Biochemist: The target is a HIT domain-containing protein from Chloroflexota: MFEHLNSILPVNRLYETSLLLAFYHPKPVYPIHILIVPKKAIRDLARLADQPDLYRSELMEDVLRCVREMVFRMNLEKLGYRLIVNGGSYQEVGELHFHLVSGEHSPK

The starting binder is an antibody Fv, numbered sequentially along each chain: VH: QITLKESGPTLVKPTQTLTLTCTVSGFSLTDYQVNWIRQPPGKALEWLGVILAPGVTHYNAAFMSRLTITKDNSKNQVVLTMNNMDPVDTATYYCAREDSGPVAIYGEYWGQGTLVTVSS VL: DIQMTQSPSSLSASVGDRVTITCKASQDISDKLAWYQQKPGKAPKLLIYDASSRATGVPDRFSGSGYGTDFTFTISSLQPEDIATYFCQQSYNVFETFGQGTKLEIK

Predicted structure:
């Protein structure tokens, strides 16, 4: 699902590296709701541990830099934020992705 | 073709409220944030505030007591409201879309600006 | 508040000269600094972002460098069309601040 995000032109690319892409969630449930998505299809967080060491370390560094950029550019330190990765039965899409969220959850 | 255009009054009396409208084209306000920046004649640029794509606003502390930024996504409009104008607020007012993230192919886009003169 | 101090405030140079403008931040802003060109009666135009990256369509003679608090903008060989005022701007956080500008003139 996320593997070919580079071909989805309408998405504002809040942060992008060769390994990941960040954009606003199309159906947000938080006032700030950002998806951080690896460009490589990885099933879940546990399977990330099986990836080559260099790939895994570079991806996670990019995730941390992405979070830092969003926190500063959107003043999330003052608002509060969470970085969420869902696994197992909590994972609704079968590809690894992170949620950076701020504000109160508003169920759909 | 991405464009932004400021519109509103060019002359305002002291104590009055200024309302400027930024009309955008070529992108959606549901996807991109818009800043307001002003420049007094012959002086440095001053950032006033921003409205993020989800609608969250942040303001320059020096102006936040009299500044409001709102938008209407369906009309492609971002509105600046500034109360209690003073002659020192005379400036060219710009709206701008800054690209976010590290992608080099996204340029920064500014409106042409509108000069607002505050005098009796 | 992050303050940006730019120098010099004005500069006179000849066509073909190398021009250098500096900007100092009041705190560490990593590489989050932009340089703009502004011609009279026009909106600012982004030249450099993230300290050293050229914006699309910006000629190679424009360059930037720096990290932390001290930043440099360079025009390697001044052209007549480069007469303008140049500003730095921090992009480290949402509360953007600008340098006071450097007016560049031809000798």
């Amino acid at each position: 699902m996320f593997e070919h995000l580079n071909s989805i032109l309408p998405v504002n690319r809040l942060y992008e590296t060769s390994l990941l892409l960040a954009f606003y969630h199309p159906k947000p449930v938080y006032p700030i709701h950002i998806l951080i998505v690896p460009k490589k299809a990885i099933r879940d967080l546990a399977r990330l541990a099986d990836q080559p060491d260099l790939y895994r370390s570079e991806l996670m560094e990019d995730v941390l830099r992405c979070v830092r950029e969003m926190v500063f550019r959107m003043n999330l330190e003052k608002l509060g934020y969470r970085l969420i990765v869902n696994g197992g039965s909590y994972q609704e899409v079968g590809e690894l992705h992170f949620h950076l969220v701020s504000g109160e959850h508003s169920p759909k | 073709q991405i464009t932004l255009k400021e519109s509103g009054p060019t002359l305002v009396k002291p104590t009055q409220t200024l309302t400027l409208t930024c009309t955008v084209s070529g992108f959606s306000l549901t996807d991109y944030q818009v800043n307001w920046i002003r420049q007094p004649p012959g002086k440095a640029l001053e950032w006033l505030g921003v409205i993020l794509a989800p609608g969250v606003t942040h303001y320059n502390a020096a102006f936040m007591s009299r500044l409001t930024i709102t938008k209407d996504n369906s009309k492609n409009q971002v509105v600046l409201t500034m109360n209690n104008m003073d002659p020192v607020d005379t400036a060219t007012y710009y709206c701008a879309r800054e690209d976010s993230g590290p992608v080099a192919i996204y340029g920064e886009y500014w409106g042409q600006g509108t000069l607002v003169t505050v005098s009796s | 508040d992050i303050q940006m101090t730019q120098s010099p405030s004005s500069l006179s140079a000849s066509v073909g000269d190398r021009v250098t403008i500096t900007c100092k931040a009041s705190q560490d802003i990593s590489d989050k600094l932009a340089w703009y060109q502004q011609k009279p009666g026009k909106a600012p135009k982004l030249l450099i972002y993230d300290a050293s990256s050229r914006a699309t369509g910006v000629p190679d003679r424009f360059s930037g460098s720096g990290y932390g608090t001290d930043f440099t903008f360079t025009i390697s060989s001044l052209q007549p069309e480069d007469i303008a005022t140049y500003f730095c701007q921090q992009s480290y956080n949402v509360f953007e601040t600008f340098g006071q500008g450097t007016k560049l003139e031809i000798k």

Where does it sit?

Structural biologist: All structures and binding effects here come from computation, not measurement. The heavy chain meets the target's loop residue N12 and strand residues E16, Y24 and I32, and reaches M74 and N75. The light chain lies along the target helix bearing R68, E69, F72 and R73.

Biochemist: The first variant combines heavy-chain P102H and light-chain F95N. What happens?

Structural biologist: The proline, in CDR-H3, rests against target Y15 and E16, and the phenylalanine, in CDR-L3, against target N75. Predicted affinity increases, making this the current lead. The histidine only grazes Y15 and the asparagine has no stable partner, while light-chain V94 picks up N75. These contacts don't readily explain the gain, and this pair alone can't assign credit.

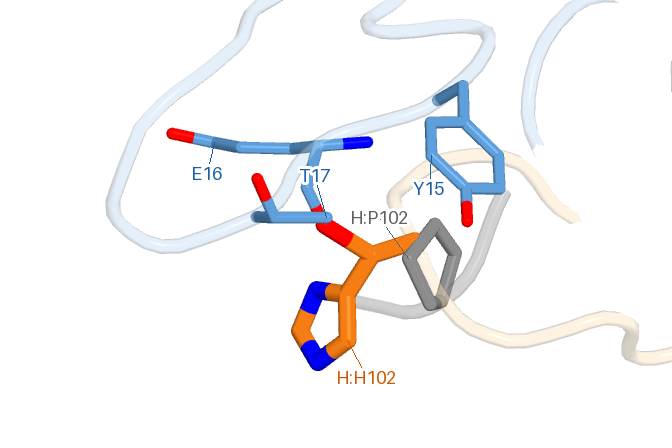
Heavy-chain P102H, with the old side chain gray, the new one orange, and target Y15, E16 and T17 blue. In every panel, a dashed line is a polar contact in that particular model; the text counts only contacts that most of the models share.

Biochemist: What about heavy-chain I105F?

Structural biologist: This CDR-H3 isoleucine makes no consistent target contact. Predicted binding is essentially unchanged, so the mutation isn't kept. The phenylalanine brushes target R73, and heavy-chain V103 gains contact with target M70 and R73, but light-chain V94 loses R73. Those shifts may cancel.

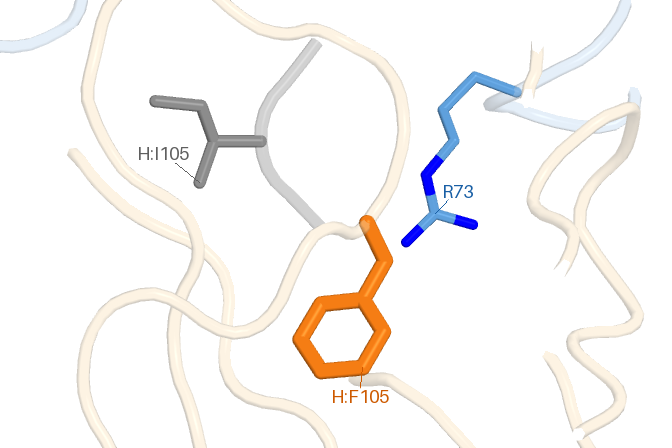
Heavy-chain I105F near target R73, with the old binder overlaid on the new pose.

Biochemist: And heavy-chain D31N with light-chain Y92K?

Structural biologist: The aspartate, in CDR-H1, hydrogen-bonds through its backbone to target N12, and the tyrosine, in CDR-L3, leans on target F72. The variant underperforms badly in silico and is dropped. It has no reliable pose from which to read contacts. Losing an aromatic partner for F72 is a plausible cause, though either mutation could contribute.

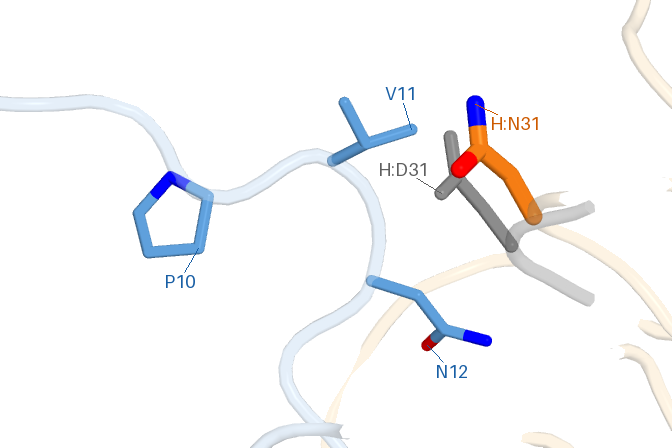
Heavy-chain D31N beside target P10, V11 and N12.

Biochemist: How does heavy-chain D99G fare?

Structural biologist: That CDR-H3 aspartate has no lasting contact with the target. Predicted binding is much stronger, and this becomes the current lead. The glycine merely skims target N12, but heavy-chain Q33 now sits against target Y24 and hydrogen-bonds to it, and heavy-chain E98 forms a salt bridge with target R73. Glycine's flexibility, or removal of the charge, may let surrounding residues settle against the target.

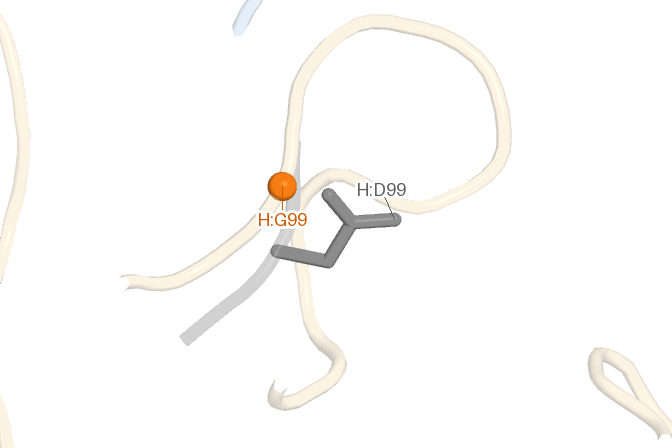
Heavy-chain D99G, with no target residue near enough to be drawn.

Biochemist: What does light-chain Y92K do alone?

Structural biologist: It replaces the ring lying against target F72. Predicted affinity decreases sharply, so the tyrosine stays. No dependable pose emerges, but this mutation is evidently damaging without heavy-chain D31N. A flexible, charged lysine probably makes a poor partner for phenylalanine, especially with target R68 nearby.

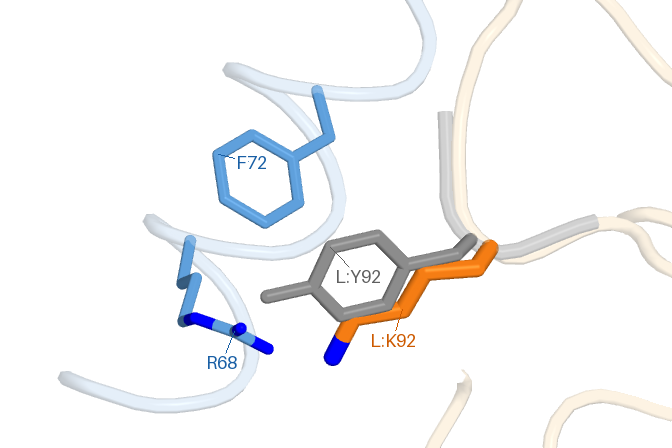
Light-chain Y92K beside target R68 and F72.

Biochemist: And the reversal, light-chain N95F?

Structural biologist: The asparagine has no regular target partner. Restoring phenylalanine is expected to hurt, so the current lead keeps asparagine. The ring regains target N75, but light-chain E96 stops resting against target R73. Bulk here may disturb how the neighboring residue meets that arginine, so an added contact need not be a net gain.

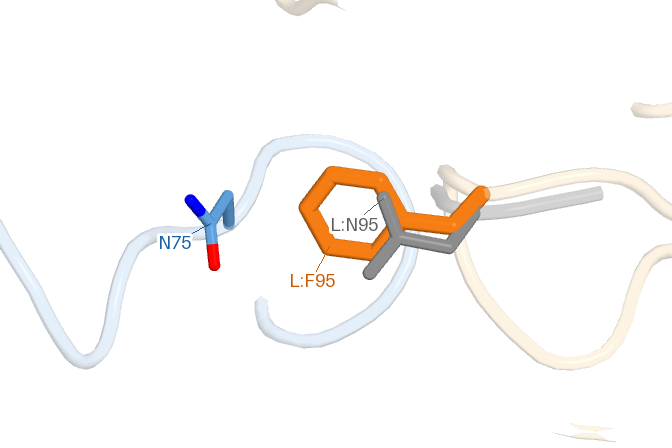
Light-chain N95F next to target N75.

Biochemist: What happens with light-chain Y92M?

Structural biologist: Again the mutation removes the tyrosine that touches target F72. Predicted binding is far weaker, and the variant is set aside. Its placement is too uncertain to interpret. Since methionine is uncharged and hydrophobic, charge can't explain both substitutions; the position seems to favor tyrosine's broad, flat ring.

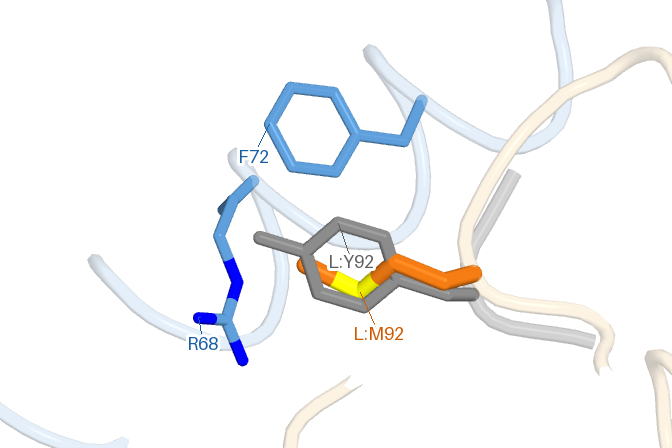
Light-chain Y92M near target R68 and F72, with the variant overlaid on the earlier design's pose.

Biochemist: How about heavy-chain Q33Y plus light-chain K32Y?

Structural biologist: The CDR-H1 glutamine touches and hydrogen-bonds to target Y24, while the CDR-L1 lysine forms a salt bridge with target E69. The pair is expected to hurt greatly and isn't carried forward. There is no trustworthy pose. Tyrosine can't supply the lysine's charge and may crowd the glutamine's space, but I can't separate those effects.

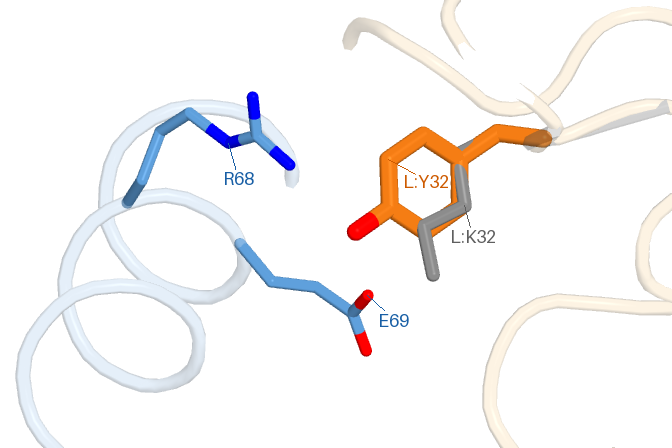
Light-chain K32Y near target R68 and E69, with the variant superimposed on the earlier design's pose.

Biochemist: What comes of heavy-chain H102P together with heavy-chain I105F?

Structural biologist: In the current lead, the histidine hydrogen-bonds to the backbone of target E16. The isoleucine now touches target E69 and R73, with a hydrogen bond from its backbone to R73. The variant outperforms in silico and becomes the current lead.

The restored proline just grazes target R13. The phenylalanine keeps the backbone bond and nestles among target L14, M70, R73 and M74. Heavy-chain V56 also reaches target P31, and new hydrogen bonds link heavy-chain S100 to the target's V11 backbone and light-chain S91 to R73, although light-chain E96 loses its close fit against R73. The ring plausibly suits this largely hydrophobic patch. Since it was neutral earlier, any benefit may depend on heavy-chain G99 or P102.

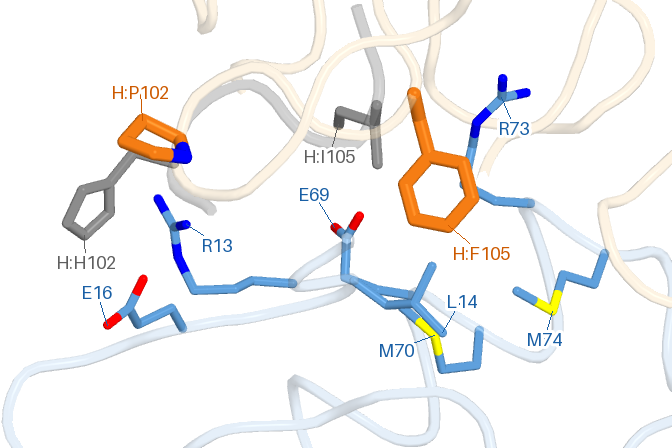
Heavy-chain I105F and H102P with target R13, L14, E16, E69, M70, R73 and M74.

Biochemist: And heavy-chain G101R with light-chain N93S?

Structural biologist: The CDR-H3 glycine shares a backbone-to-backbone hydrogen bond with target R13. The CDR-L3 asparagine lies against target F72 and bonds through its backbone to target R73. Predicted affinity decreases, so neither mutation is kept. Both backbone bonds survive, and the arginine spreads over target R13, Y15 and E16, but the serine loses F72. Heavy-chain S100 and F105 lose their hydrogen bonds to target V11 and R73, respectively, and light-chain V94 leaves target N75. Those losses probably outweigh the added surface.

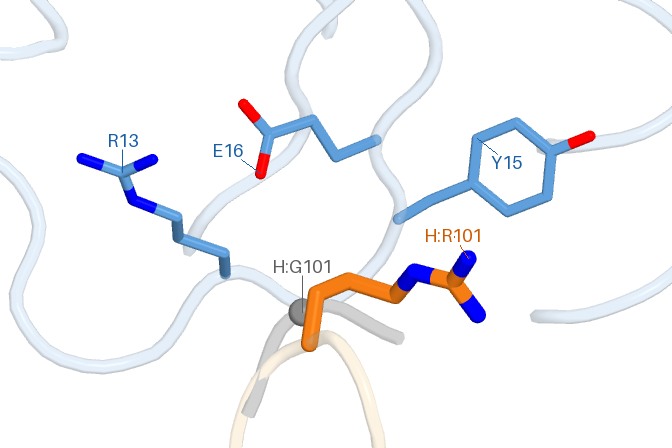
Heavy-chain G101R alongside target R13, Y15 and E16.

Biochemist: What about heavy-chain V56L and F105R?

Structural biologist: The valine, in CDR-H2, touches target P31 and I32, and the phenylalanine occupies the patch of target L14, M70, R73 and M74. Predicted binding is much weaker, and the current lead stands. The leucine retains only I32. The arginine forms a salt bridge with target E69 and still touches R73, but gives up L14 and the methionines. An ion pair may be poor compensation for that hydrophobic contact, though the leucine could share the blame.

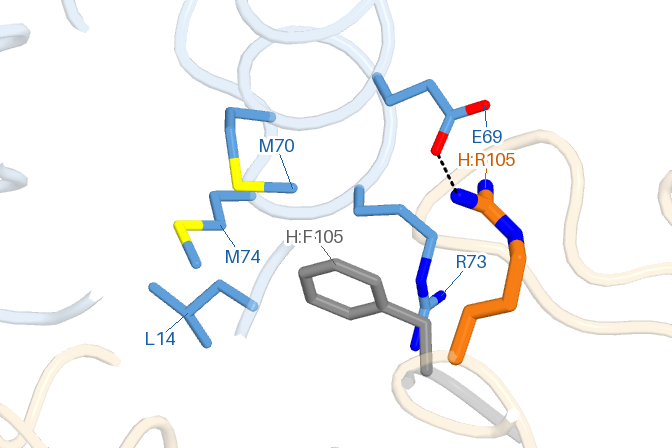
Heavy-chain F105R among target L14, E69, M70, R73 and M74.

Biochemist: Suppose heavy-chain F105R comes with light-chain V94I instead?

Structural biologist: The phenylalanine covers that same patch, while the CDR-L3 valine contacts target R73 and N75 and pairs backbones with target F72. This variant underperforms severely in silico and is discarded. The isoleucine preserves the valine's contacts, and the arginine again trades the hydrophobic residues for target E69. Target R73 also loses its hydrogen bonds with light-chain S91 and N93 and its salt bridge with light-chain E96. That loosened network likely adds to the cost.

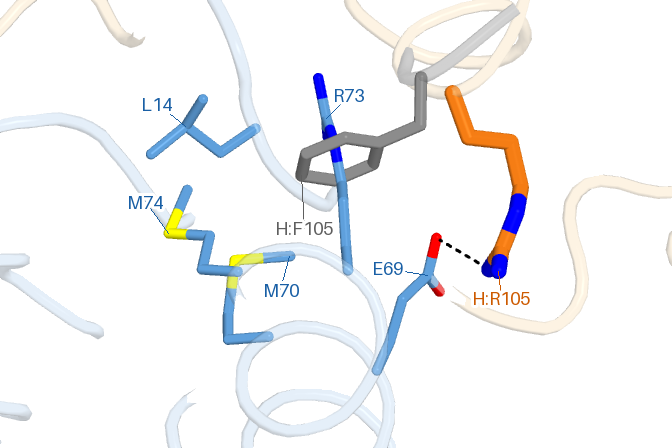
Heavy-chain F105R with target L14, E69, M70, R73 and M74.

Biochemist: And heavy-chain D31Y with heavy-chain F105R?

Structural biologist: The aspartate touches target V11 and bonds through its backbone to target N12; the phenylalanine sits as before. Predicted affinity decreases, though less steeply, and the current lead remains. The tyrosine keeps the aspartate's contacts, while the arginine lies against target R73, bringing like charges together. Heavy-chain V56 loses target P31, and heavy-chain S100 its bond to V11. Every variant with this arginine loses the hydrophobic patch, which suggests a shared cause, although none isolates it.

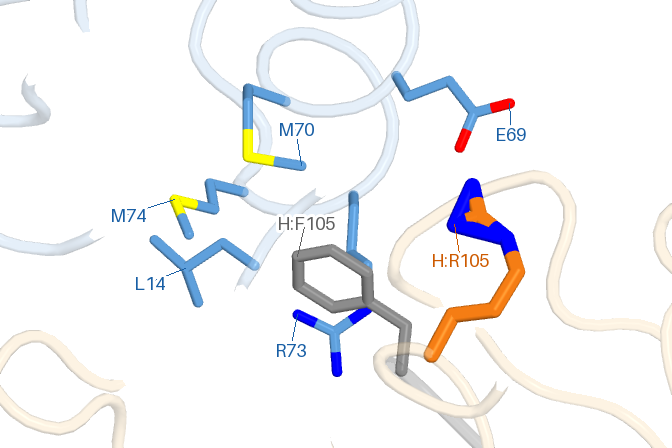
Heavy-chain F105R shown beside target L14, E69, M70, R73 and M74.

Biochemist: How do heavy-chain F105Y and light-chain V94Y do?

Structural biologist: The phenylalanine contacts target L14, M70, R73 and M74, and the valine target F72, R73 and N75. Together the mutations are expected to hurt substantially, and both are left behind. Heavy-chain Y105 hydrogen-bonds to target E69 but loses L14 and M74. Light-chain Y94 shifts its backbone pairing from F72 to R73 and touches M74. Meanwhile heavy-chain L52 loses M74, and heavy-chain H58 loses both its bond to the M74 backbone and its contact with N75. The hydroxyl may pull one ring off the patch, or the other ring's bulk may displace CDR-H2.

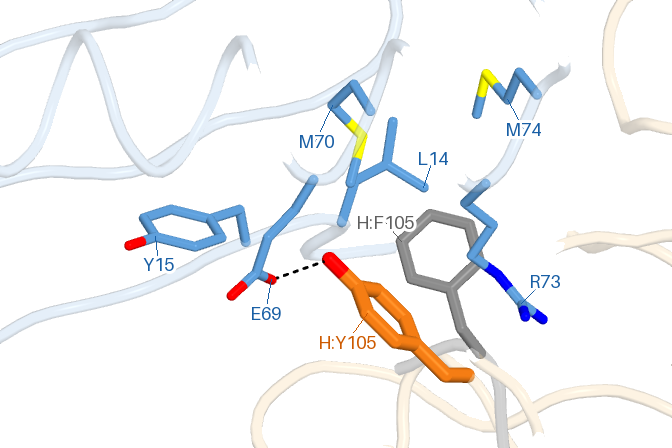
Heavy-chain F105Y among target L14, Y15, E69, M70, R73 and M74.

Biochemist: What about heavy-chain D31Y and S100K?

Structural biologist: The aspartate meets target V11 and N12, and the CDR-H3 serine hydrogen-bonds to the backbone of target V11 and R13. Predicted binding is weaker, so the pair isn't adopted. The tyrosine rests on V11 and N12 without the backbone bond, and the lysine bonds to the backbone of target P10 instead. Lysine may be too long to reproduce serine's close-range bonds, though its effect isn't isolated.

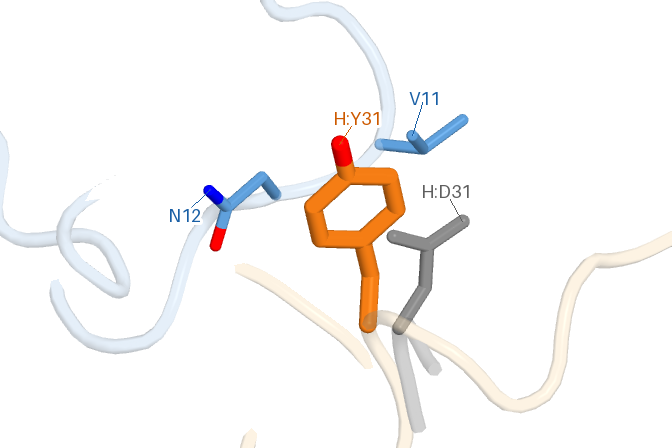
Heavy-chain D31Y beside target V11 and N12.

Biochemist: Which design is best overall?

Structural biologist: The one carrying heavy-chain D99G and I105F and light-chain F95N, with heavy-chain position 102 back at proline. Its predicted binding is far stronger than the starting design's, and its interface is modelled with confidence: VH: QITLKESGPTLVKPTQTLTLTCTVSGFSLTDYQVNWIRQPPGKALEWLGVILAPGVTHYNAAFMSRLTITKDNSKNQVVLTMNNMDPVDTATYYCAREGSGPVAFYGEYWGQGTLVTVSS VL: DIQMTQSPSSLSASVGDRVTITCKASQDISDKLAWYQQKPGKAPKLLIYDASSRATGVPDRFSGSGYGTDFTFTISSLQPEDIATYFCQQSYNVNETFGQGTKLEIK

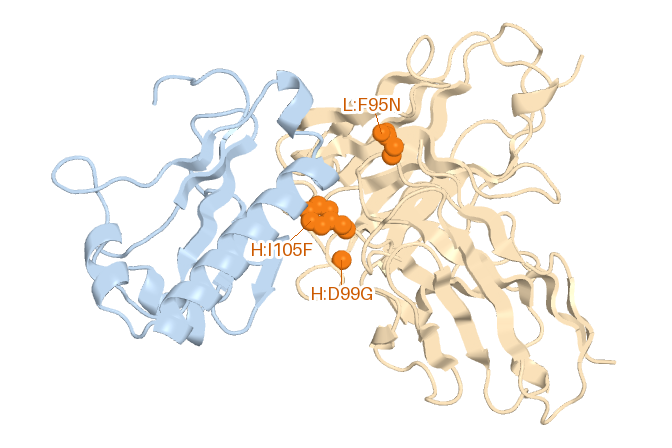
The whole final complex, with the target pale blue, the binder pale orange, and side chains that differ from the start as orange spheres.

Biochemist: So what does this target want from a binder?

Structural biologist: The predictions favor tyrosine at light-chain 92, against target R68 and F72, and, in the final loop context, phenylalanine at heavy-chain 105, against target L14, M70 and M74. They favor surrounding target R73 with acidic heavy-chain E98 and light-chain E96, plus hydrogen bonds from light-chain S91 and N93. Glycine at heavy-chain 99 and asparagine at light-chain 95 appear to help indirectly.

On the less certain evidence of paired mutations, they also favor small residues at heavy-chain 100 and 101 along the target backbone, heavy-chain Q33 for target Y24, and light-chain K32 for target E69. They disfavor lysine or methionine at light-chain 92, extra bulk at light-chain 94 or 95, and a charge or hydroxyl at heavy-chain 105, even when it gains a new polar contact.